# Designing a minibinder for a Bacteroidota nuclear pore complex subunit

A tyrosine stands on a loop of this target, beside a phenylalanine and near a stretch rich in acidic side chains. The protein, possibly a single domain, is annotated as a nuclear pore complex subunit from unclassified Bacteroidota. Our binder has 79 residues.

Target sequence: MDVLNLKGTDDTPTIVLNAEEKVFNISGRSLPEDAASFYNPVLTWLDDFATTQSGVAMKFEVKLEYFNTASSKLLLDIFSKLESINSNNGNSVNLEWYYEDDDEDMMEAGEEYSELVELNFTLKQY

Starting binder: MSERERLYRIDRRTIDETVAITRDLREAGELPVAIGFVRIQLVLFNRYRKRNGDELTDEEREALEELERLLDEAIEEAR

Computed backbone of the complex, before any changes:
């Protein structure tokens, strides 16, 4: 599989999706003007992963300081695709949701997402 | 206004986006997901309030009321 490697900006996260090295990470700040266009390569990559990979134990890291409403929907779409990966081809997914020590609201957002999808969420304080 | 404060601001555009997404989820029969999505928006709103000392403009107050109505409607429909 090709590697997806997007360098973050002030307004868009860094994204690294590398099946060979087993690196799956979204980090930074997410306020793209067009969230659907920005995240479409991620959704496409995950679809390709679901059809070509098997027996992978995926640790998917999400470490966002902030995300806007449009991004919140695309994150849900991403997590739904991870749910499908977790259920097929002997793959498994653990989603690691990072929140800052004093950011209870980001922790609560992770808890809400964890109730919407059938994935193992690990909430990690940093 | 700092970049961080701009990021948290809740305005008419934010509400319109939330209503549209929530409507689409409800039409697709994804009522629990719609409820969870609105709750996430309320979490983001509360984060904004904490940073601004609980002082809301009239627009922001209307936005909060709309989000609460969306939540109540989705919960009632799910019964």
């Amino acid at each position: 599989m090709d590697v997806l490697n997007l360098k973050g900006t002030d307004d868009t996260p860094t994204i690294v999706l590398n099946a060979e090295e087993k690196v799956f990470n979204i980090s930074g700040r997410s306020l793209p003007e067009d969230a659907a266009s920005f995240y479409n390569p991620v959704l496409t990559w995950l679809d390709d992963f679901a059809t070509t990979q098997s027996g992978v134990a995926m640790k998917f890291e999400v470490k966002l300081e902030y995300f806007n409403t449009a991004s919140s929907k695309l994150l849900l779409d991403i997590f739904s695709k991870l749910e499908s990966i977790n259920s097929n081809n002997g793959n498994s997914v653990n989603l690691e949701w990072y929140y800052e020590d004093d950011d209870e609201d980001m922790m609560e957002a992770g808890e809400e997402y964890s109730e919407l999808v059938e994935l193992n969420f690990t909430l990690k304080q940093y | 206004m700092s970049e961080r404060e701009r990021l948290y601001r809740i305005d008419r555009r934010t509400i319109d986006e939330t209503v549209a997404i929530t409507r689409d989820l409800r039409e697709a029969g994804e009522l629990p997901v719609a409820i969870g999505f609105v709750r996430i928006q309320l979490v983001l709103f509360n984060r904004y309030r904490k940073r601004n000392g609980d002082e809301l403009t009239d627009e922001e107050r209307e936005a909060l009321e709309e989000l609460e109505r969306l939540l109540d409607e989705a919960i009632e429909e799910a019964r």

All structures and outcomes here are computed predictions, untested by experiment. Each variant makes two swaps in the binder and is compared with the baseline, the best design so far.

## R to K at position 13, T to I at position 18

Predicted binding is essentially unchanged, so the starting design remains the baseline. Both positions lie in the binder's first helix. I18 rests against target T69, which threonine only grazed, while K13 gives up a faint contact with target E33.

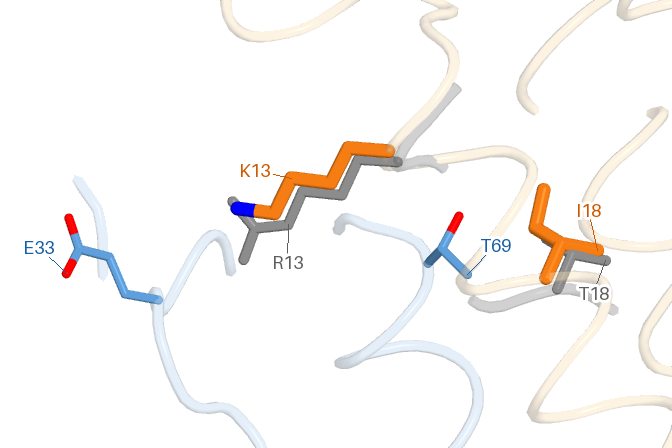
The swaps at positions 13 and 18 with target E33 and T69, showing old side chains in gray, new ones in orange and target residues in blue. Dashes in these pictures mark polar contacts in a single prediction; the description keeps to bonds found in a majority of the models.

## E to K at position 3, E to H at position 17

The model sees little difference, and neither swap is kept. On the binder's opening loop, K3 removes a like-charge pairing with target D11 but scarcely reaches that residue. H17, like the glutamate before it, only brushes target A70. Binder K50 stops packing against target D105.

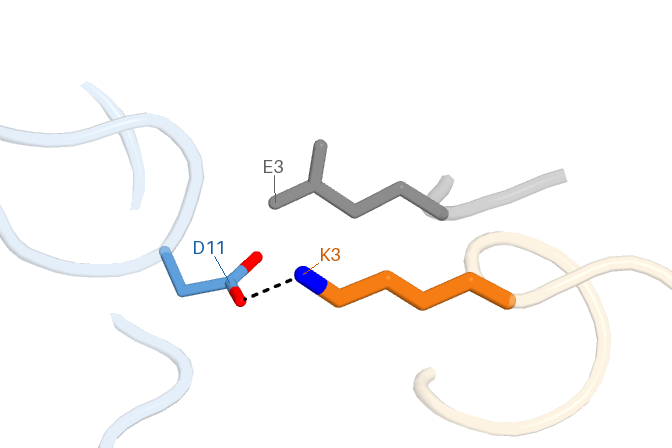
E to K at position 3 near target D11, with the old binder overlaid on the new pose.

## R to Q at position 4, F to N at position 37

This variant is a large predicted loss and is discarded. In the binder's second helix, F37 lies against target S72 and K73, whereas the small, polar N37 only skims S72 and L76. Lost packing is the likely cause, though Q4 also adds faint contacts with target R29 and Y66, and binder K50 loses its packing on target D105.

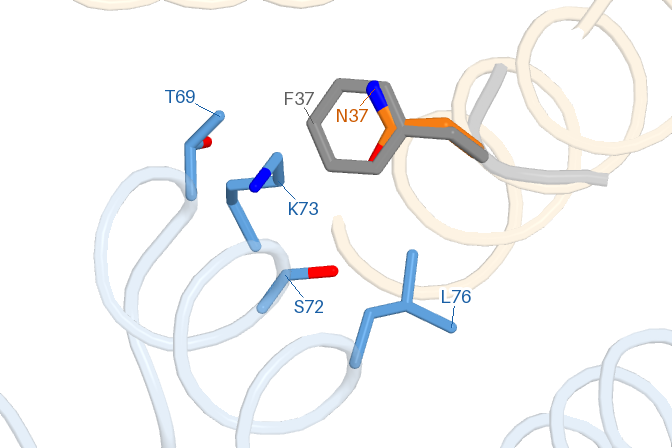
F to N at position 37, with target T69, S72, K73 and L76.

## L to I at position 7, F to H at position 37

These swaps are expected to hurt, and the baseline stays. I7 preserves leucine's contact with target L31, so suspicion falls on H37. Its smaller, more polar ring makes only glancing contact with target T69, S72 and K73.

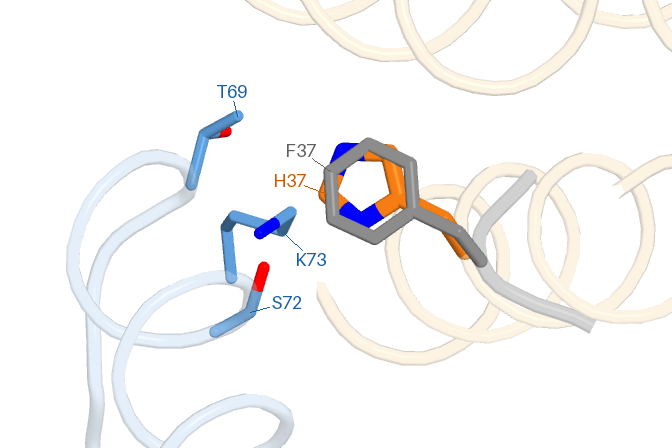
F to H at position 37, with target T69, S72 and K73.

## T to H at position 14, R to Y at position 47

Predicted binding is weaker, so both swaps are dropped. R47, in the binder's second helix, forms a hydrogen bond to the backbone of target E65 and a salt bridge with D103. Y47 loses both, probably the main cost, and keeps only the packing on D105. Binder K50 loses its own packing there, while position 14 still just grazes target T69.

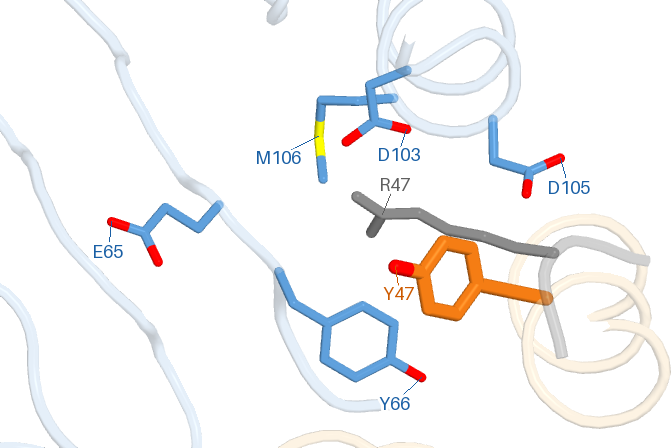
R to Y at position 47, with target E65, Y66, D103, D105 and M106.

## E to V at position 17, F to Y at position 37

By the model, this variant is less likely to bind, and it is set aside. V17 loses faint contacts with target T69 and A70. Y37 still lies against target K73 but no longer against S72, suggesting that even an added hydroxyl disturbs the ring's fit.

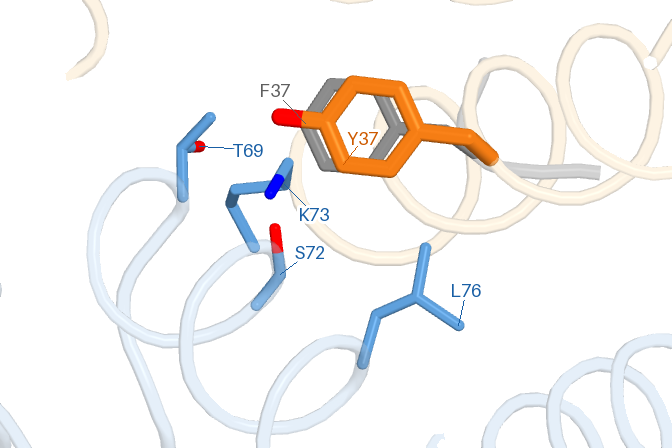
F to Y at position 37, with target T69, S72, K73 and L76.

## E to R at position 3, R to K at position 13

The pair is a predicted gain and becomes the baseline. R3 makes no lasting target contact, but the like-charge pairing with target D11 is gone. K13 brushes target E33, as arginine did. Relief of repulsion may contribute, yet lysine at position 3 brought no gain earlier, so the contacts leave this result partly unexplained.

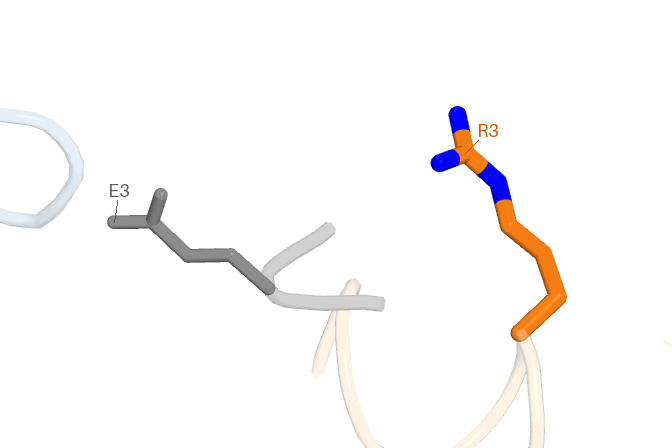
E to R at position 3, with the old binder overlaid on the new pose and no target residue near enough to draw.

## Y to F at position 8, F to E at position 37

Predicted binding is much weaker, and the variant is rejected. The binder's loop residue 8 shifts from target Y66 to N68. E37 hydrogen-bonds to target S72 and lies against K73, and binder I40 gains contact with target F67. These contacts apparently cannot replace the hydrophobic ring, although the shift at position 8 may share the blame.

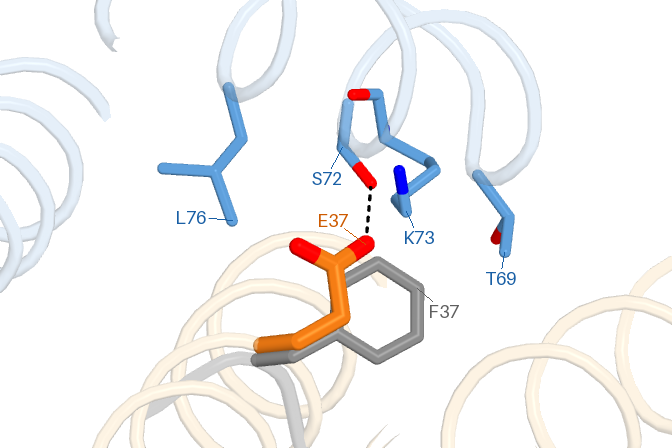
F to E at position 37, with target T69, S72, K73 and L76.

## V to D at position 33, K to Q at position 50

Together these second-helix swaps are expected to hurt, and neither is kept. D33 presses a charge against hydrophobic target L76, which valine only brushed. Q50 loses lysine's salt bridge and packing with target D105, and binder R51 loses its bridge to target D103. A new hydrogen bond from binder N46 to target D105 seemingly falls short of compensating.

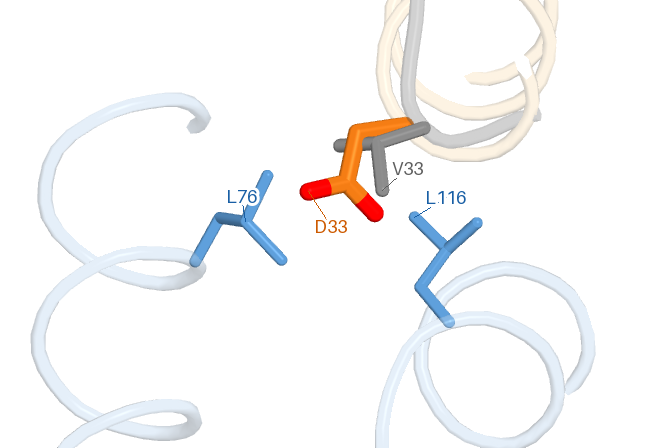
V to D at position 33, with target L76 and L116.

## K to R at position 50, R to H at position 51

The result is a predicted loss, leaving the baseline in place. R50 keeps the salt bridge to target D105 but not the packing, and H51 loses the bridge to target D103. A looser hold on this acidic patch may be responsible, despite a new bridge from binder R6 to target D11.

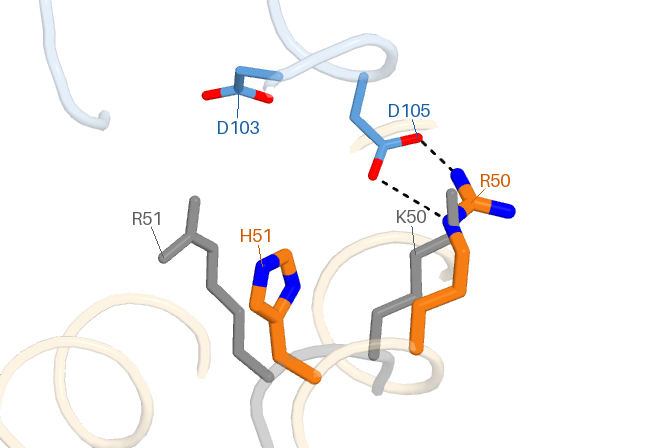
K to R at position 50 and R to H at position 51, with target D103 and D105.

## V to I at position 43, L to M at position 44

This variant is more likely to bind, by the model, and becomes the baseline. In the second helix, I43 keeps valine's contacts with target D105, E108 and A109. The longer, flexible M44 reaches target Y66 as well as F67, and binder I40 now also meets F67. Fuller hydrophobic packing is a plausible reason, though neither swap is tested alone.

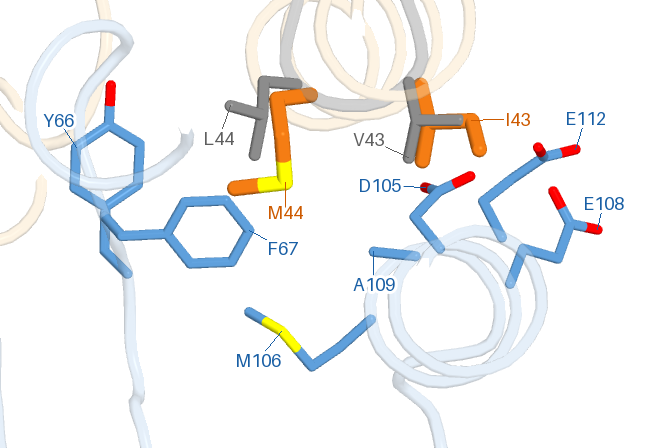
The swaps at positions 43 and 44, with target Y66, F67, D105, M106, E108, A109 and E112.

## Y to R at position 8, K to F at position 50

Predicted binding weakens, and both swaps are dropped. R8 loses tyrosine's packing and backbone hydrogen bond with target Y66, while the uncharged F50 loses hold of target D105. Binder R51 also releases target D103, and binder R6 approaches the like-charged target R29. Any of these could contribute.

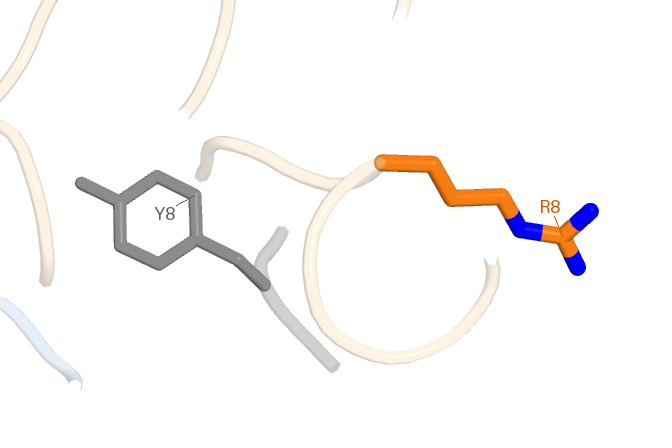
Y to R at position 8, with the old binder overlaid on the new pose and no target residue near enough to draw.

## V to T at position 33, R to K at position 47

The prediction holds about level, so the baseline stays. T33 grazes target L76 and L116 as valine does. K47 loses the bond to target E65 but keeps the D103 salt bridge and lies against Y66 and D105. That appears sufficient, even without the bridge from binder R51 to target D103.

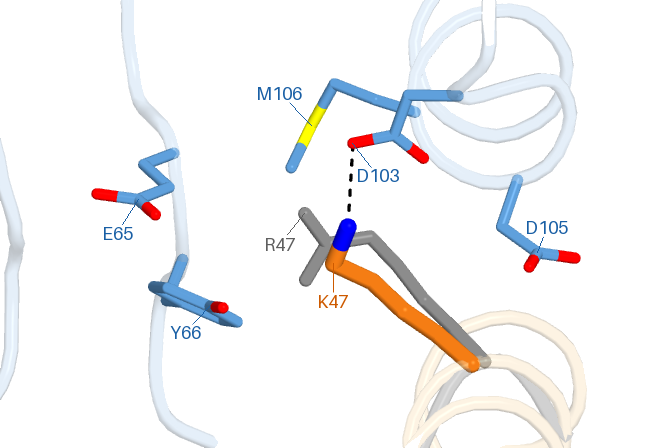
R to K at position 47, with target E65, Y66, D103, D105 and M106.

## R to Q at position 47, R to E at position 69

These swaps are predicted to be roughly neutral and are not adopted. Q47 keeps the bond to target E65, packs against Y66 and D105, and trades the D103 salt bridge for a hydrogen bond. Reach may therefore matter more than charge here. Binder N46 gains a hydrogen bond to target D105, while position 69, in the third helix, stays clear of the target.

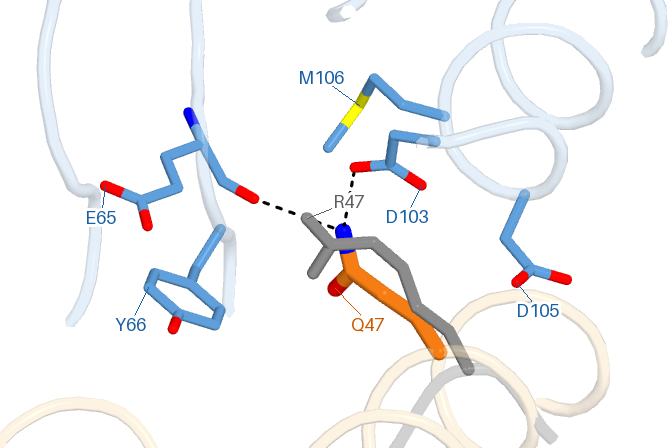
R to Q at position 47, with target E65, Y66, D103, D105 and M106.

## Q to N at position 41, R to L at position 51

Predicted binding hardly moves, and the baseline stands. N41, in the second helix, preserves glutamine's hydrogen bonds to target T69 and S72, while L51 loses the bridge to target D103. Binder E17 and T18 gain contacts with target T69, and binder Y48 with target Y66, perhaps offsetting reduced packing at positions 43 and 44.

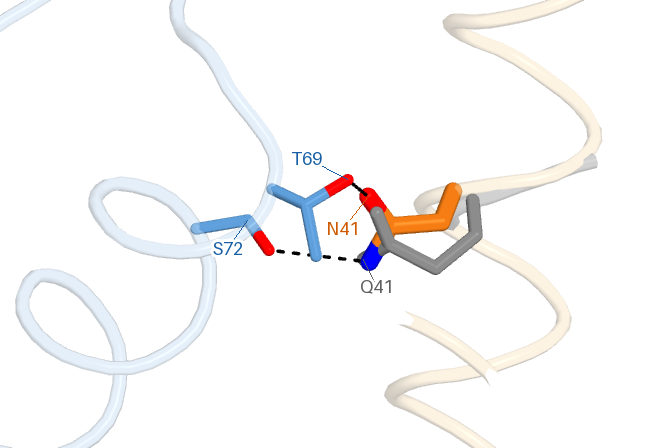
Q to N at position 41, with target T69 and S72.

## R to I at position 9, R to N at position 47

This pair is expected to hurt badly and is discarded. Position 9 has no stable target contact before or after. N47, shorter than glutamine, makes a backbone hydrogen bond and packs with target D105 but misses E65 and D103. As with tyrosine, losing these partners is the likely cause.

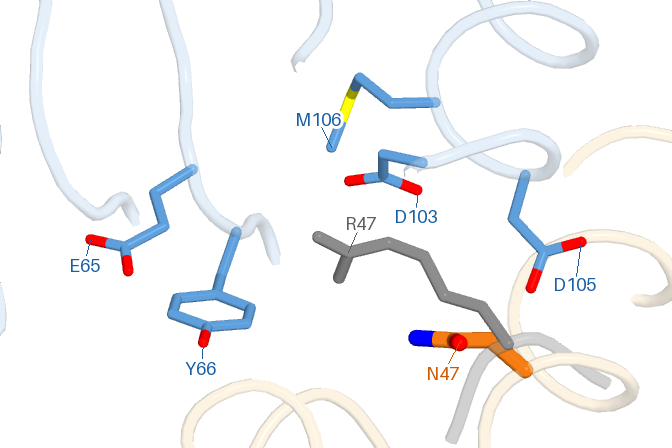
R to N at position 47, with target E65, Y66, D103, D105 and M106.

## T to P at position 14, I to V at position 21

The model finds no clear change, so neither first-helix swap is kept. P14 brushes target T69 as threonine does, and the smaller V21 still rests against target K73.

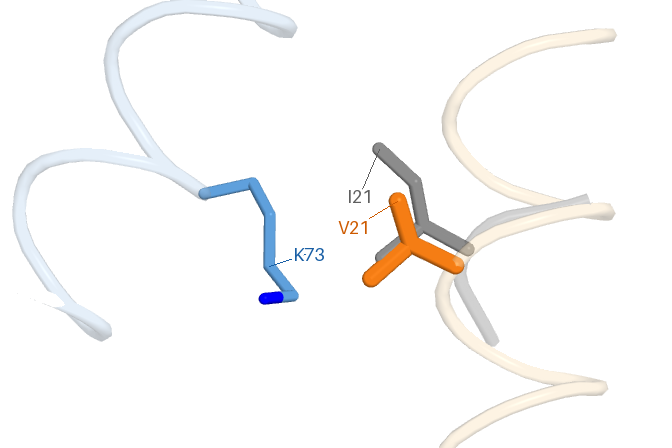
I to V at position 21, with target K73.

## What the target wants from a binder

The best design carries E to R at position 3, R to K at position 13, V to I at position 43 and L to M at position 44. Its predicted binding is stronger than the starting design's, and the model is confident in its interface.

Final binder: MSRRERLYRIDRKTIDETVAITRDLREAGELPVAIGFVRIQLIMFNRYRKRNGDELTDEEREALEELERLLDEAIEEAR

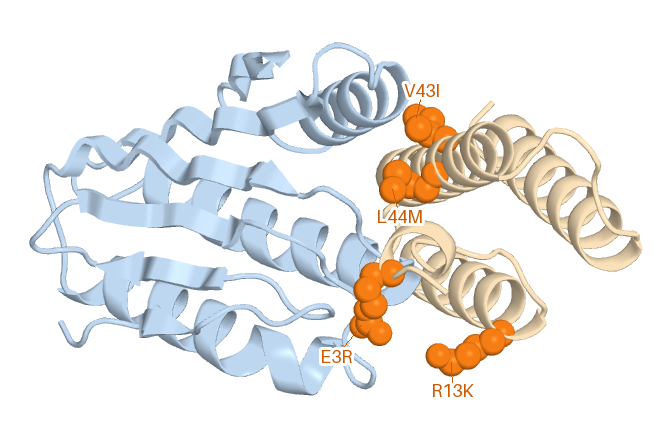
The final complex, with the target in pale blue, the binder in pale orange and the changed side chains as orange spheres.

The binder's second helix carries most of the interface. The predictions favor phenylalanine at position 37, against target S72, K73 and L76; every variant with N, H, Y or E there is a predicted loss. They also favor hydrophobic I40, I43 and M44 across target Y66, F67 and the helix spanning D105 to Y113. An amide at position 41, Q or N, supplies hydrogen bonds to target T69 and S72.

At the acidic patch, the predictions favor a long polar side chain at position 47 that reaches target D103: R, K or Q, rather than N or Y. Lysine at position 50 suits target D105, whereas the salt bridge from position 51 appears dispensable. Binder Y8 is best left against target Y66, and an acid at position 33, beside target L76, is best avoided. Because all swaps come in pairs, each of these preferences remains an inference.